Q: The target is a topoisomerase from Clostridiales Family XVII. Incertae Sedis, perhaps only one domain of it, and the binder is a 72-residue minibinder. What are the two sequences?
Target sequence: MLEEPFAIIVEGKNDRSRLRAVIPPEIPIILTFGIPNQDRLERIRKAVRHHTVIIFTDADAAGRRIRRILREAFPDAINVYTKPGYNGVEHTPIDYISERFKRLGILECESPYFK
Starting binder sequence: SEEERRKFLAALARWHRKMARLIAKGLIANLGRYRRKLRQILRFARAGEFAMAEELLENLIREMDEDEEDEQ

Structure prediction before any mutation:
């Protein structure tokens, strides 16, 4: 799809652990550790400066605030969202997450339902 | 992939309705970004990548919804 390799930005360790179950290890998953300050944003910029950025944060108020900050820093980033009705990334069903990234062309192994 | 094309076209119609609503409300600060993202999405659709285009377009619509909520 895109020429640049992907990098995914999520809020915390539990989110990264959830994604790593279906995301190939060569794709970096970068943490904001909650709402990022300027120093954290600079570290994120350096980590993703040669990547196509994907933002995958929670749909609640805290996750939306983080996403707003990240979209200001990376306005052309691809936004990916959790499944409606689930509490954040760490509780979103794995098959839902897999389908989102498969449709973006990220996953190599096929499985419509992770079975 | 006829079903995929149909889903993309439905999402595209919803995007156009959302744009019209934002313009009518005077919420115009981000329209350039939305049009730029749609242009990229249309490149994928023209290449036959309708599932990817529809996914990106649905995410763009949700981005527009979030921006609208934040402006209010």
């Amino acid at each position: 799809m895109l020429e640049e390799p992907f990098a995914i930005i999520v809020e915390g360790k539990n989110d990264r652990s959830r994604l790593r179950a279906v995301i190939p290890p060569e794709i970096p998953i970068i943490l904001t550790f909650g709402i990022p300050n300027q120093d954290r944003l600079e570290r994120i910029r350096k980590a993703v400066r040669h990547h196509t950025v994907i933002i995958f944060t929670d749909a609640d108020a805290a996750g939306r605030r983080i996403r707003r900050i990240l979209r200001e820093a990376f306005p052309d980033a691809i936004n990916v969202y959790t499944k409606p009705g689930y509490n954040g990334v760490e509780h979103t069903p794995i098959d839902y997450i897999s389908e989102r990234f498969k449709r973006l062309g990220i996953l190599e192994c096929e499985s419509p339902y992770f079975k | 992939s006829e079903e995929e094309r149909r889903k993309f076209l439905a999402a595209l119609a919803r995007w156009h309705r959302k744009m019209a609503r934002l313009i009518a409300k005077g919420l115009i600060a981000n329209l350039g970004r939305y049009r730029r993202k749609l242009r990229q999405i249309l490149r994928f659709a023209r290449a036959g990548e309708f599932a990817m285009a529809e996914e990106l377009l649905e995410n763009l619509i949700r981005e527009m919804d979030e921006d609208e909520e934040d402006e209010q």

A: Those are the two chains. Every structure and every binding result discussed here comes from a model; none is a laboratory measurement.

Q: Where on the target does the binder sit?

A: Its helices 2 and 3 cover a patch with two characters. Target helices supply many positive charges: Arg64, Arg67, Arg68 and Arg71 in one stretch, Arg100 and Arg103 in another, with Leu104 beside them. Target loops supply Met1 and Leu2 at the chain's start, and the run from Pro75 to Tyr81. In the starting design, acids on binder helix 3 face the arginines, while Phe44, Met52 and Leu56 touch greasy residues. This design is the first reference; an edit joins it only if the mutant is predicted to bind better.

Q: Glu54 is on binder helix 3. Does E54F confer improved recognition of the target?

A: No, predicted recognition worsens, and by a large margin, so the reference stays. Glu54 forms a salt bridge, a pairing of opposite charges, with the target's Arg103. With Phe54 the model no longer settles on a way to dock the binder, so there are no new contacts to read. A likely reason is that phenylalanine has no charge to offer the arginine.

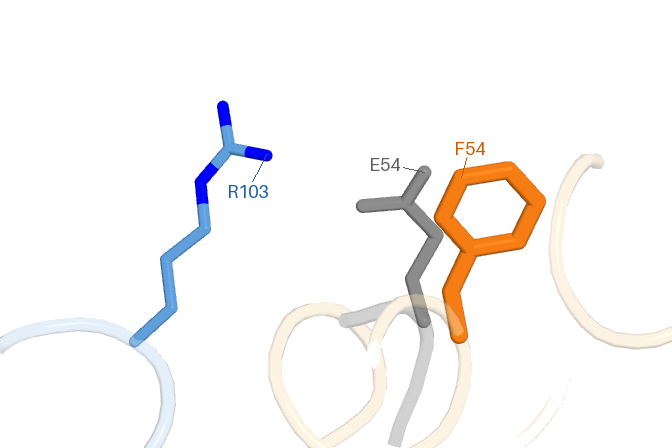
Close-up of E54F, with the old side chain in gray, the new one in orange and the target's Arg103 in blue. Here and below, any dashes link polar atoms that lie close in one sampled model; a bond that most other predictions lack is treated as absent in the text.

Q: The next mutant combines E54R and D70E, both on helix 3. Is it a stronger binder than the reference?

A: No, it is predicted to be much weaker, and the reference is unchanged. Glu54 pairs with target Arg103, and Asp70 with target Arg64 and Arg68. The mutant has no reliable docked model, so the fate of these pairs is unknown. E54R would put a positive charge where a negative one faces Arg103, which probably hurts; D70E keeps its charge, but its own share can't be separated.

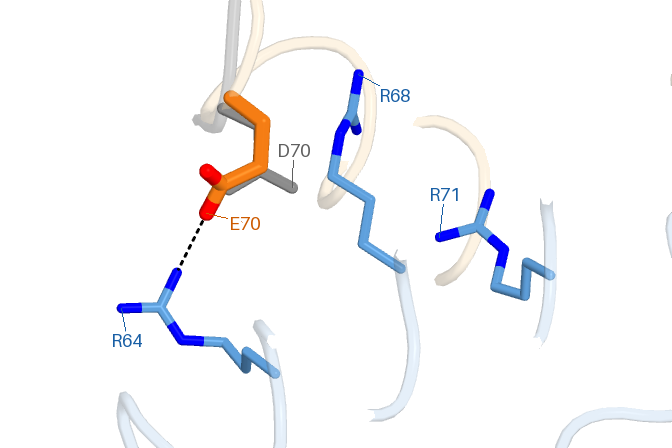
Close-up of D70E near the target's Arg64, Arg68 and Arg71.

Q: Now K37R on helix 2 together with E55D on helix 3. Is binding preserved, improved, or reduced?

A: Reduced, by a wide margin in the prediction; the reference stands. The Lys37 side chain hydrogen-bonds to the backbone of target Pro75 and Ala77 and lies against Asp76. Glu55 forms salt bridges with Arg100 and Arg103 and also touches Leu104. The mutant's docking is too uncertain to show what replaces these. Both edits keep their charge, so a change in side-chain size or shape may matter, but the pair doesn't say which.

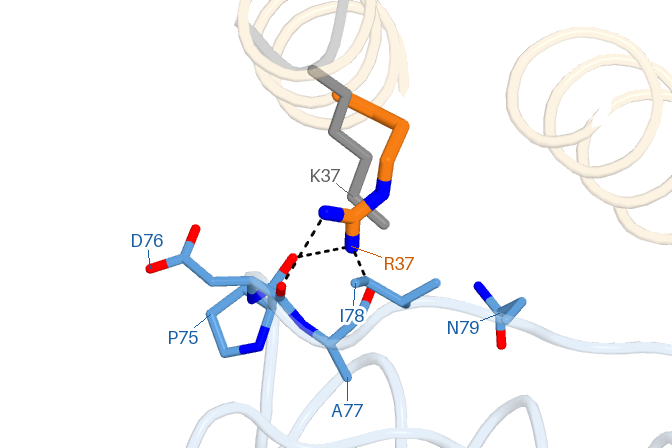
Close-up of K37R beside the target's loop from Pro75 to Asn79.

Q: What about L56F with D70H, both on helix 3? Does this mutant bind more tightly than the reference?

A: No; binding is predicted to be far weaker, and the reference is kept. Leu56 nestles against target Ile78 and Leu104, while Asp70 pairs with Arg64 and Arg68. No trustworthy pose emerges for the mutant. Phenylalanine is bulkier than leucine and may not fit the same space, though the loss of Asp70's full negative charge could equally be to blame.

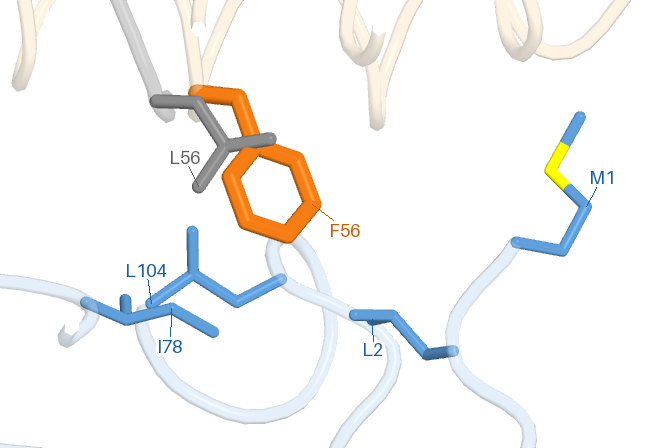
Close-up of L56F with the target's Met1, Leu2, Ile78 and Leu104.

Q: Take K37R by itself. Is it an improvement or a regression over the reference?

A: A regression in the prediction, though not as severe as K37R with E55D. The reference remains. This time the docking can be read: Arg37 keeps a side-chain hydrogen bond to the backbone of Pro75 but loses the one to Ala77 and its contact with Asp76. Nearby, Arg36 loses its salt bridge with Asp76, Arg33 its contact with Pro75, and Glu66 its salt bridge with Arg71, though Glu66 now touches Arg64. The bulkier arginine probably fits this loop less well, despite carrying the same charge.

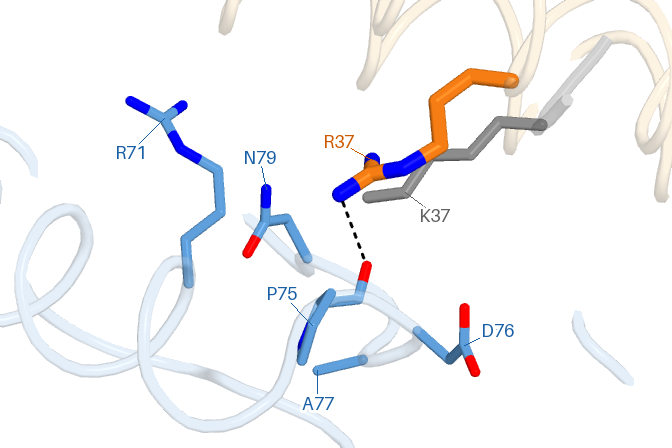
Close-up of K37R with the target's Arg71, Pro75, Asp76, Ala77 and Asn79.

Q: Ala51 begins the contact stretch of helix 3. Does A51E confer improved recognition?

A: No; predicted recognition is essentially unaffected, and the reference stays. Ala51 touches the target only through its backbone, which hydrogen-bonds to Arg103. Glu51 replaces that with a salt bridge to Arg103 and contact along its side chain, but it also comes near target Glu99, another negative charge. The gain and the repulsion may roughly cancel.

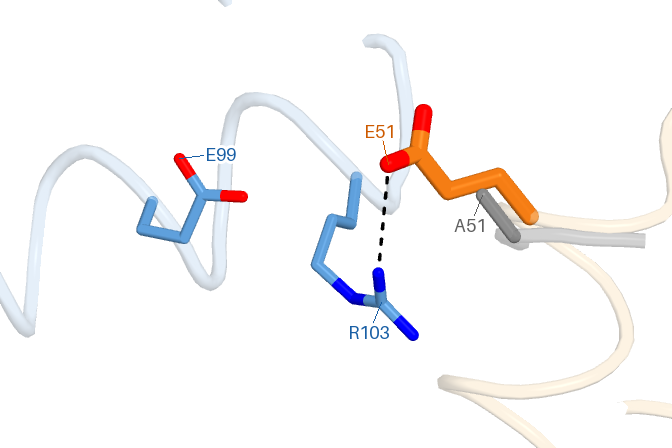
Close-up of A51E between the target's Glu99 and Arg103.

Q: The next mutant carries L56A and E66V on helix 3. Is it a stronger binder than the reference?

A: No, much weaker by prediction, so nothing carries forward. Leu56 fills space against Ile78 and Leu104. Glu66 pairs with Arg67 and Arg71 and also hydrogen-bonds to Tyr81 while lying against it. The model can't place the mutant with confidence. Alanine is smaller and valine has no charge, so either edit could plausibly cost contacts; together they can't be told apart.

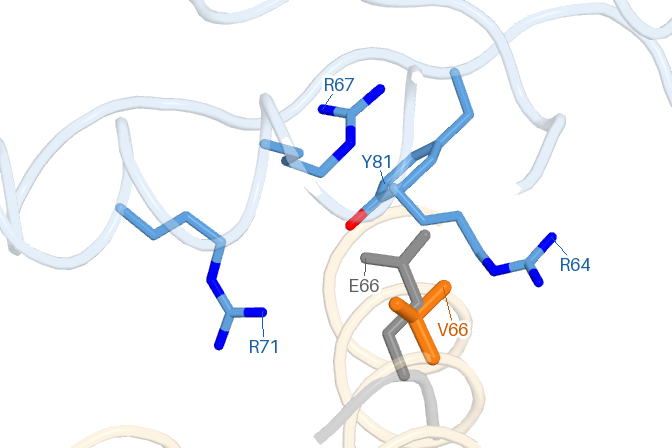
Close-up of E66V with the target's Arg64, Arg67, Arg71 and Tyr81.

Q: E54K is now paired with R62V, also on helix 3. Is binding preserved, improved, or reduced?

A: Reduced, again by a large predicted margin, and the reference holds. Glu54 has its salt bridge with Arg103; Arg62 lies against target Tyr81. The mutant gives no dependable interface to inspect. Lys54 would set positive against positive at Arg103, a probable penalty, but the part played by R62V stays unknown.

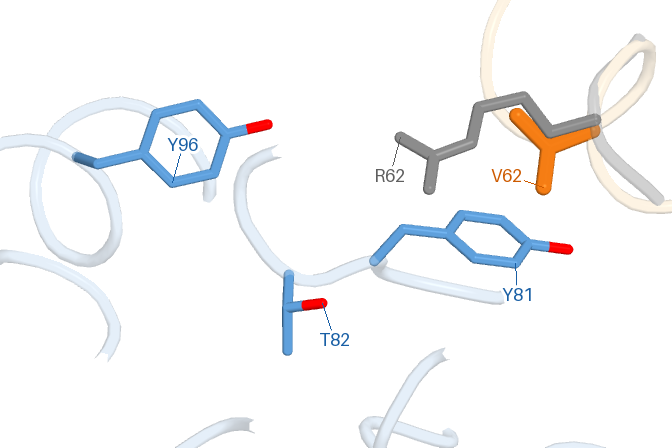
R62V laid onto the earlier design's pose, near the target's Tyr81, Thr82 and Tyr96.

Q: Consider E55W with E63I on helix 3. Does this mutant bind more tightly than the reference?

A: No; it is predicted to bind far more weakly, and the reference stays. Glu55 pairs with Arg100 and Arg103 and touches Leu104. Glu63 lies against Arg71, its side chain hydrogen-bonds to Asn79, and its backbone hydrogen-bonds to Arg71 and Tyr81. The mutant's pose is unresolved. Both edits swap an acid for an uncharged side chain beside arginines, which likely explains at least part of the loss.

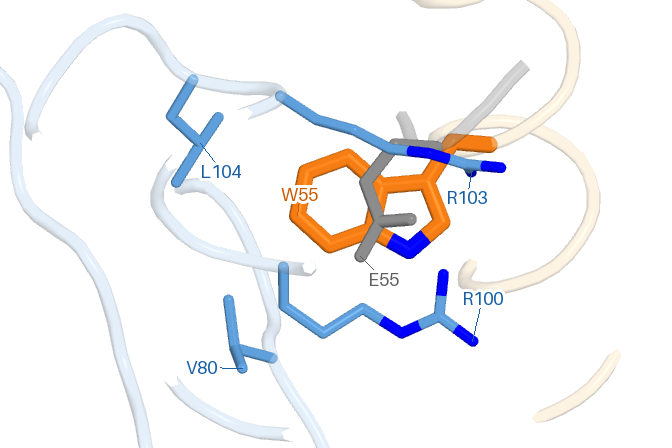
Close-up of E55W with the target's Val80, Arg100, Arg103 and Leu104.

Q: Now L27I, in a loop, with A51I on helix 3. Is this mutant an improvement or a regression?

A: An improvement, by prediction, so Ile27 and Ile51 both enter the reference. Residue 27 has no lasting contact with the target before or after. At 51, the backbone hydrogen bond to Arg103 gives way to isoleucine's side chain resting on that arginine. Elsewhere, Glu66 loses its hydrogen bond to Tyr81. The added greasy contact at 51 may help, but the two edits come together and neither can claim the gain.

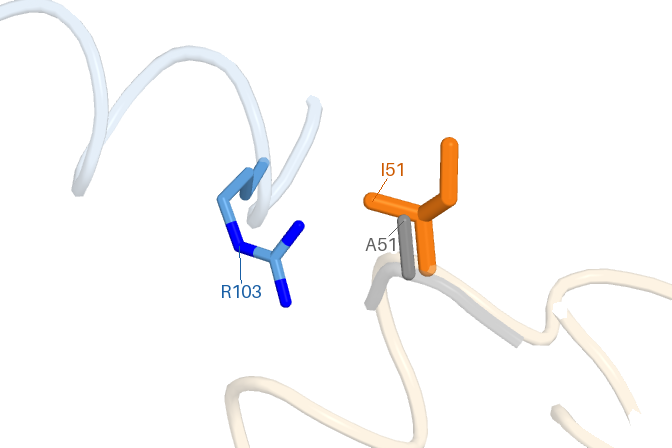
Close-up of A51I beside the target's Arg103.

Q: From that new reference, F44T on helix 2 joins R62Y on helix 3. Does the pair confer improved recognition?

A: No, recognition is predicted to worsen, and the reference is retained. Phe44 covers target Met1 and Leu2; Thr44 holds no steady contact. Tyr62 still lies against Tyr81, as Arg62 does. Glu66 regains its hydrogen bond to Tyr81, while Glu63 loses its backbone one to the same residue. The smaller, more polar threonine probably gives up useful greasy contact, though R62Y may contribute.

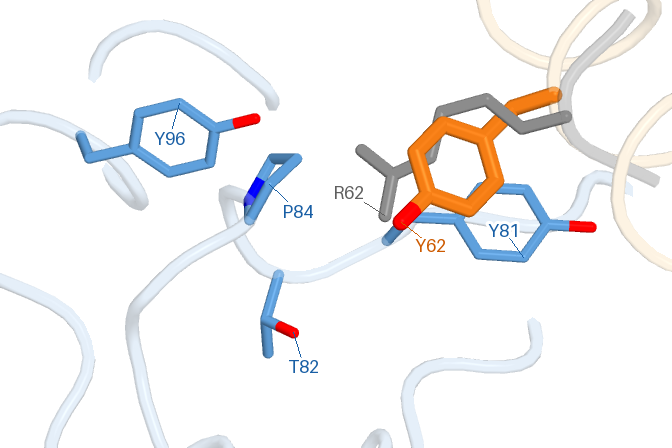
Close-up of R62Y with the target's Tyr81, Thr82, Pro84 and Tyr96.

Q: Asn59 sits mid-helix 3. Is the N59L mutant a stronger binder than the reference?

A: Yes, stronger by prediction, and Leu59 joins the reference. The Asn59 side chain hydrogen-bonds to the backbone of Asn79 and touches Asn79 and Tyr81. Leu59 gives up that bond but reaches Asn79, Val80, Tyr81 and Leu104. Glu66 gains a hydrogen bond to Tyr81 as Glu63 loses its backbone one. As a single edit, N59L owns this result: wider nonpolar contact seems to outweigh one polar bond.

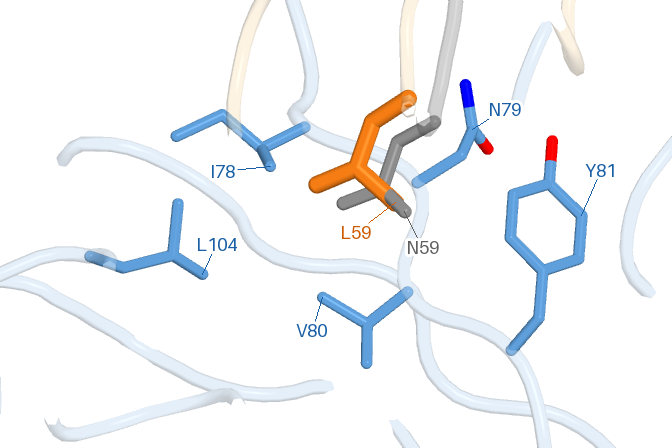
Close-up of N59L with the target's Ile78, Asn79, Val80, Tyr81 and Leu104.

Q: Next come R33I on helix 2 and M52L on helix 3. Is binding preserved, improved, or reduced?

A: Improved, in the prediction, and both edits carry forward. Arg33 touches Pro75 but sits near Arg71, a like charge; Ile33 keeps the proline contact without the charge. Met52 touches Leu104, and Leu52 adds Met1 and Leu2. Asp67 loses a salt bridge with Arg68. Relief of repulsion at 33 is one plausible reason, but the gain can't be divided between the two edits.

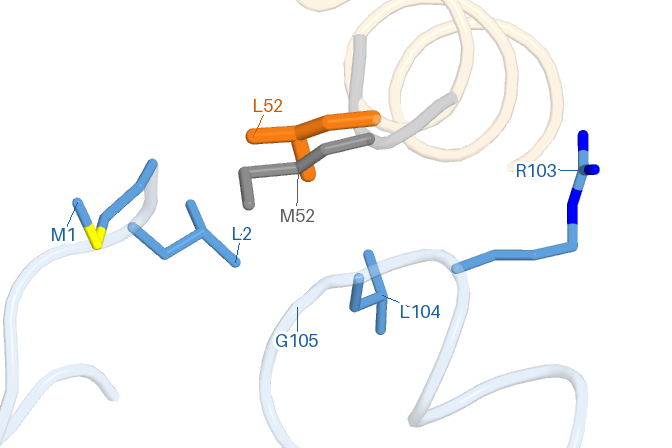
Close-up of M52L with the target's Met1, Leu2, Arg103, Leu104 and Gly105.

Q: Against this updated reference, E54K is combined with R62Y. Does the mutant bind more tightly?

A: No; binding is predicted to be much weaker, and the reference stays. Here the contacts are visible. Lys54 finds no stable partner where Glu54 pairs with Arg103, and Tyr62 keeps the touch on Tyr81. Ile51 comes away from Arg103, Leu59 from Asn79, and Lys37 loses its hydrogen bond to the backbone of Pro75. Charge repulsion between Lys54 and Arg103 is a reasonable suspect, with R62Y not excluded.

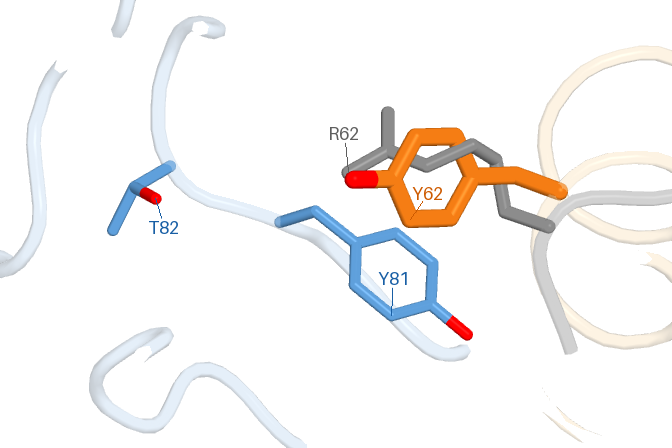
Close-up of R62Y with the target's Tyr81 and Thr82.

Q: N30E, in a loop, now accompanies D70Q on helix 3. Is this an improvement or a regression over the reference?

A: A regression, and a large one by prediction; the reference is unchanged. Residue 30 is marginal, grazing Arg71 as asparagine and Arg68 as glutamate. Gln70 hydrogen-bonds to Arg68, whereas Asp70 forms salt bridges with both Arg64 and Arg68. Glu66 also loses its hydrogen bond to Tyr81. Losing the charge at 70 probably matters, but these contacts hardly account for so big a drop.

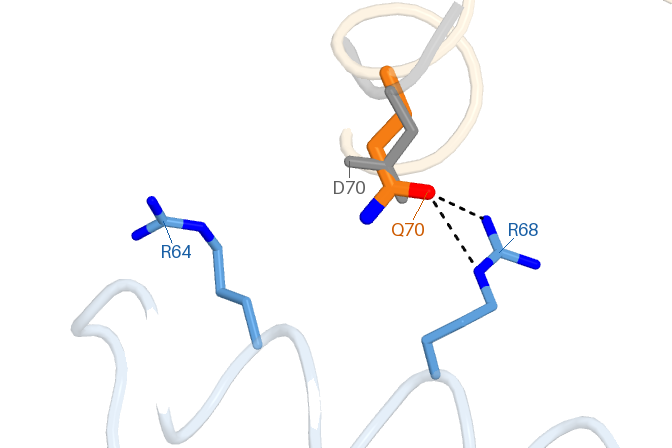
Close-up of D70Q with the target's Arg64 and Arg68.

Q: Does E49L, in a loop, with D67Y on helix 3 confer improved recognition?

A: No, predicted recognition worsens, so the reference stands. The Glu49 side chain hydrogen-bonds to the backbone of Met1; Leu49 only brushes that residue. Asp67 pairs with Arg71, and Tyr67 has no steady contact. Asp70 does gain contact with Arg68. Both new side chains lack the charge of the old ones, a likely handicap here, but the shares are unclear.

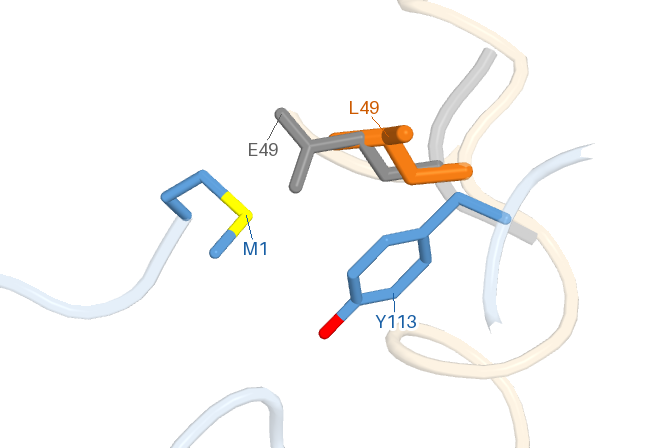
Close-up of E49L with the target's Met1 and Tyr113.

Q: E54K appears again, this time with E63F on helix 3. Is the mutant a stronger binder than the reference?

A: No, far weaker by prediction, and the reference holds. Glu54 pairs with Arg103. Glu63 now has a salt bridge with Arg71 as well as contact with it, plus a hydrogen bond to Asn79. The model finds no convincing placement for the mutant. Two acids facing arginines are lost at once, which probably hurts, but the pair can't rank them.

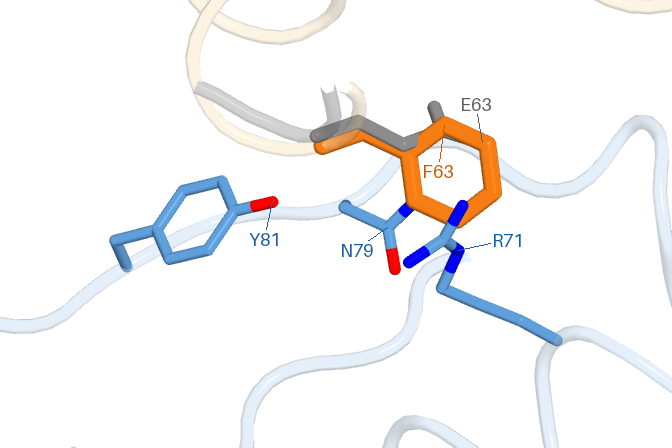
E63F laid onto the earlier design's pose, near the target's Arg71, Asn79 and Tyr81.

Q: Finally, E63Q alone. Is binding preserved, improved, or reduced?

A: Reduced, by a large predicted margin, so the reference is final. Glutamine is close to glutamate in size but uncharged, so it can't form the salt bridge with Arg71. The docking is again unreliable, and the hydrogen bond to Asn79 can't be checked. Because this edit stands alone, the result points to the negative charge at 63 as important.

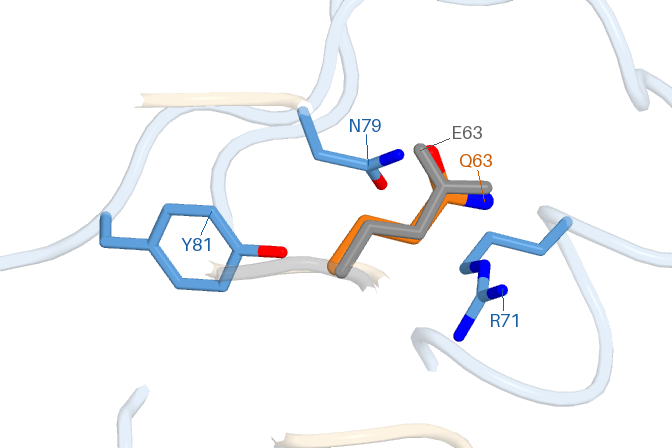
E63Q laid onto the earlier design's pose, near the target's Arg71, Asn79 and Tyr81.

Q: Which design is the overall best?

A: The reference carrying L27I, R33I, A51I, M52L and N59L, predicted to bind far better than the starting design.
Final binder sequence: SEEERRKFLAALARWHRKMARLIAKGIIANLGIYRRKLRQILRFARAGEFILAEELLELLIREMDEDEEDEQ

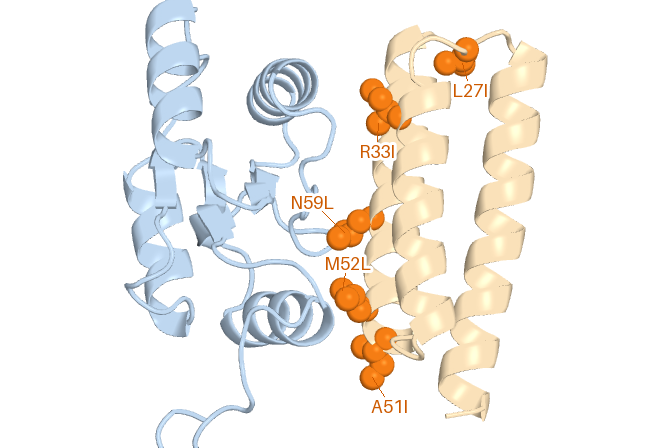
The whole final complex, with the target in pale blue, the binder in pale orange and the side chains that differ from the start as orange spheres.

Q: What does this target want from a binder?

A: The predictions favor acids on helix 3 facing the target's arginines. Glu54 and Glu63 have the clearest support, since E54F and E63Q each fail alone and every other change there fails in company. Glu55, Glu66, Asp67 and Asp70 fit the same pattern, but were changed only alongside other edits. Avoid placing a positive charge at 54, opposite Arg103.

Between the charges, the predictions favor nonpolar side chains that fit. Leucine at 59 is the firmest case, reaching over Asn79, Val80 and Tyr81. Isoleucine at 33 and 51 and leucine at 52 belong to winning pairs, so their individual worth is less certain; glutamate at 51 makes little difference. Keeping Phe44 over Met1 and Leu2, and Leu56 against Ile78 and Leu104, looks prudent, though only paired edits test them.

At 37, lysine suits the Pro75 to Ala77 loop better than arginine does, so matching charge alone isn't enough. Arg36 and Glu69 make salt bridges with Asp76 and Arg64 but are never varied, so their importance remains open.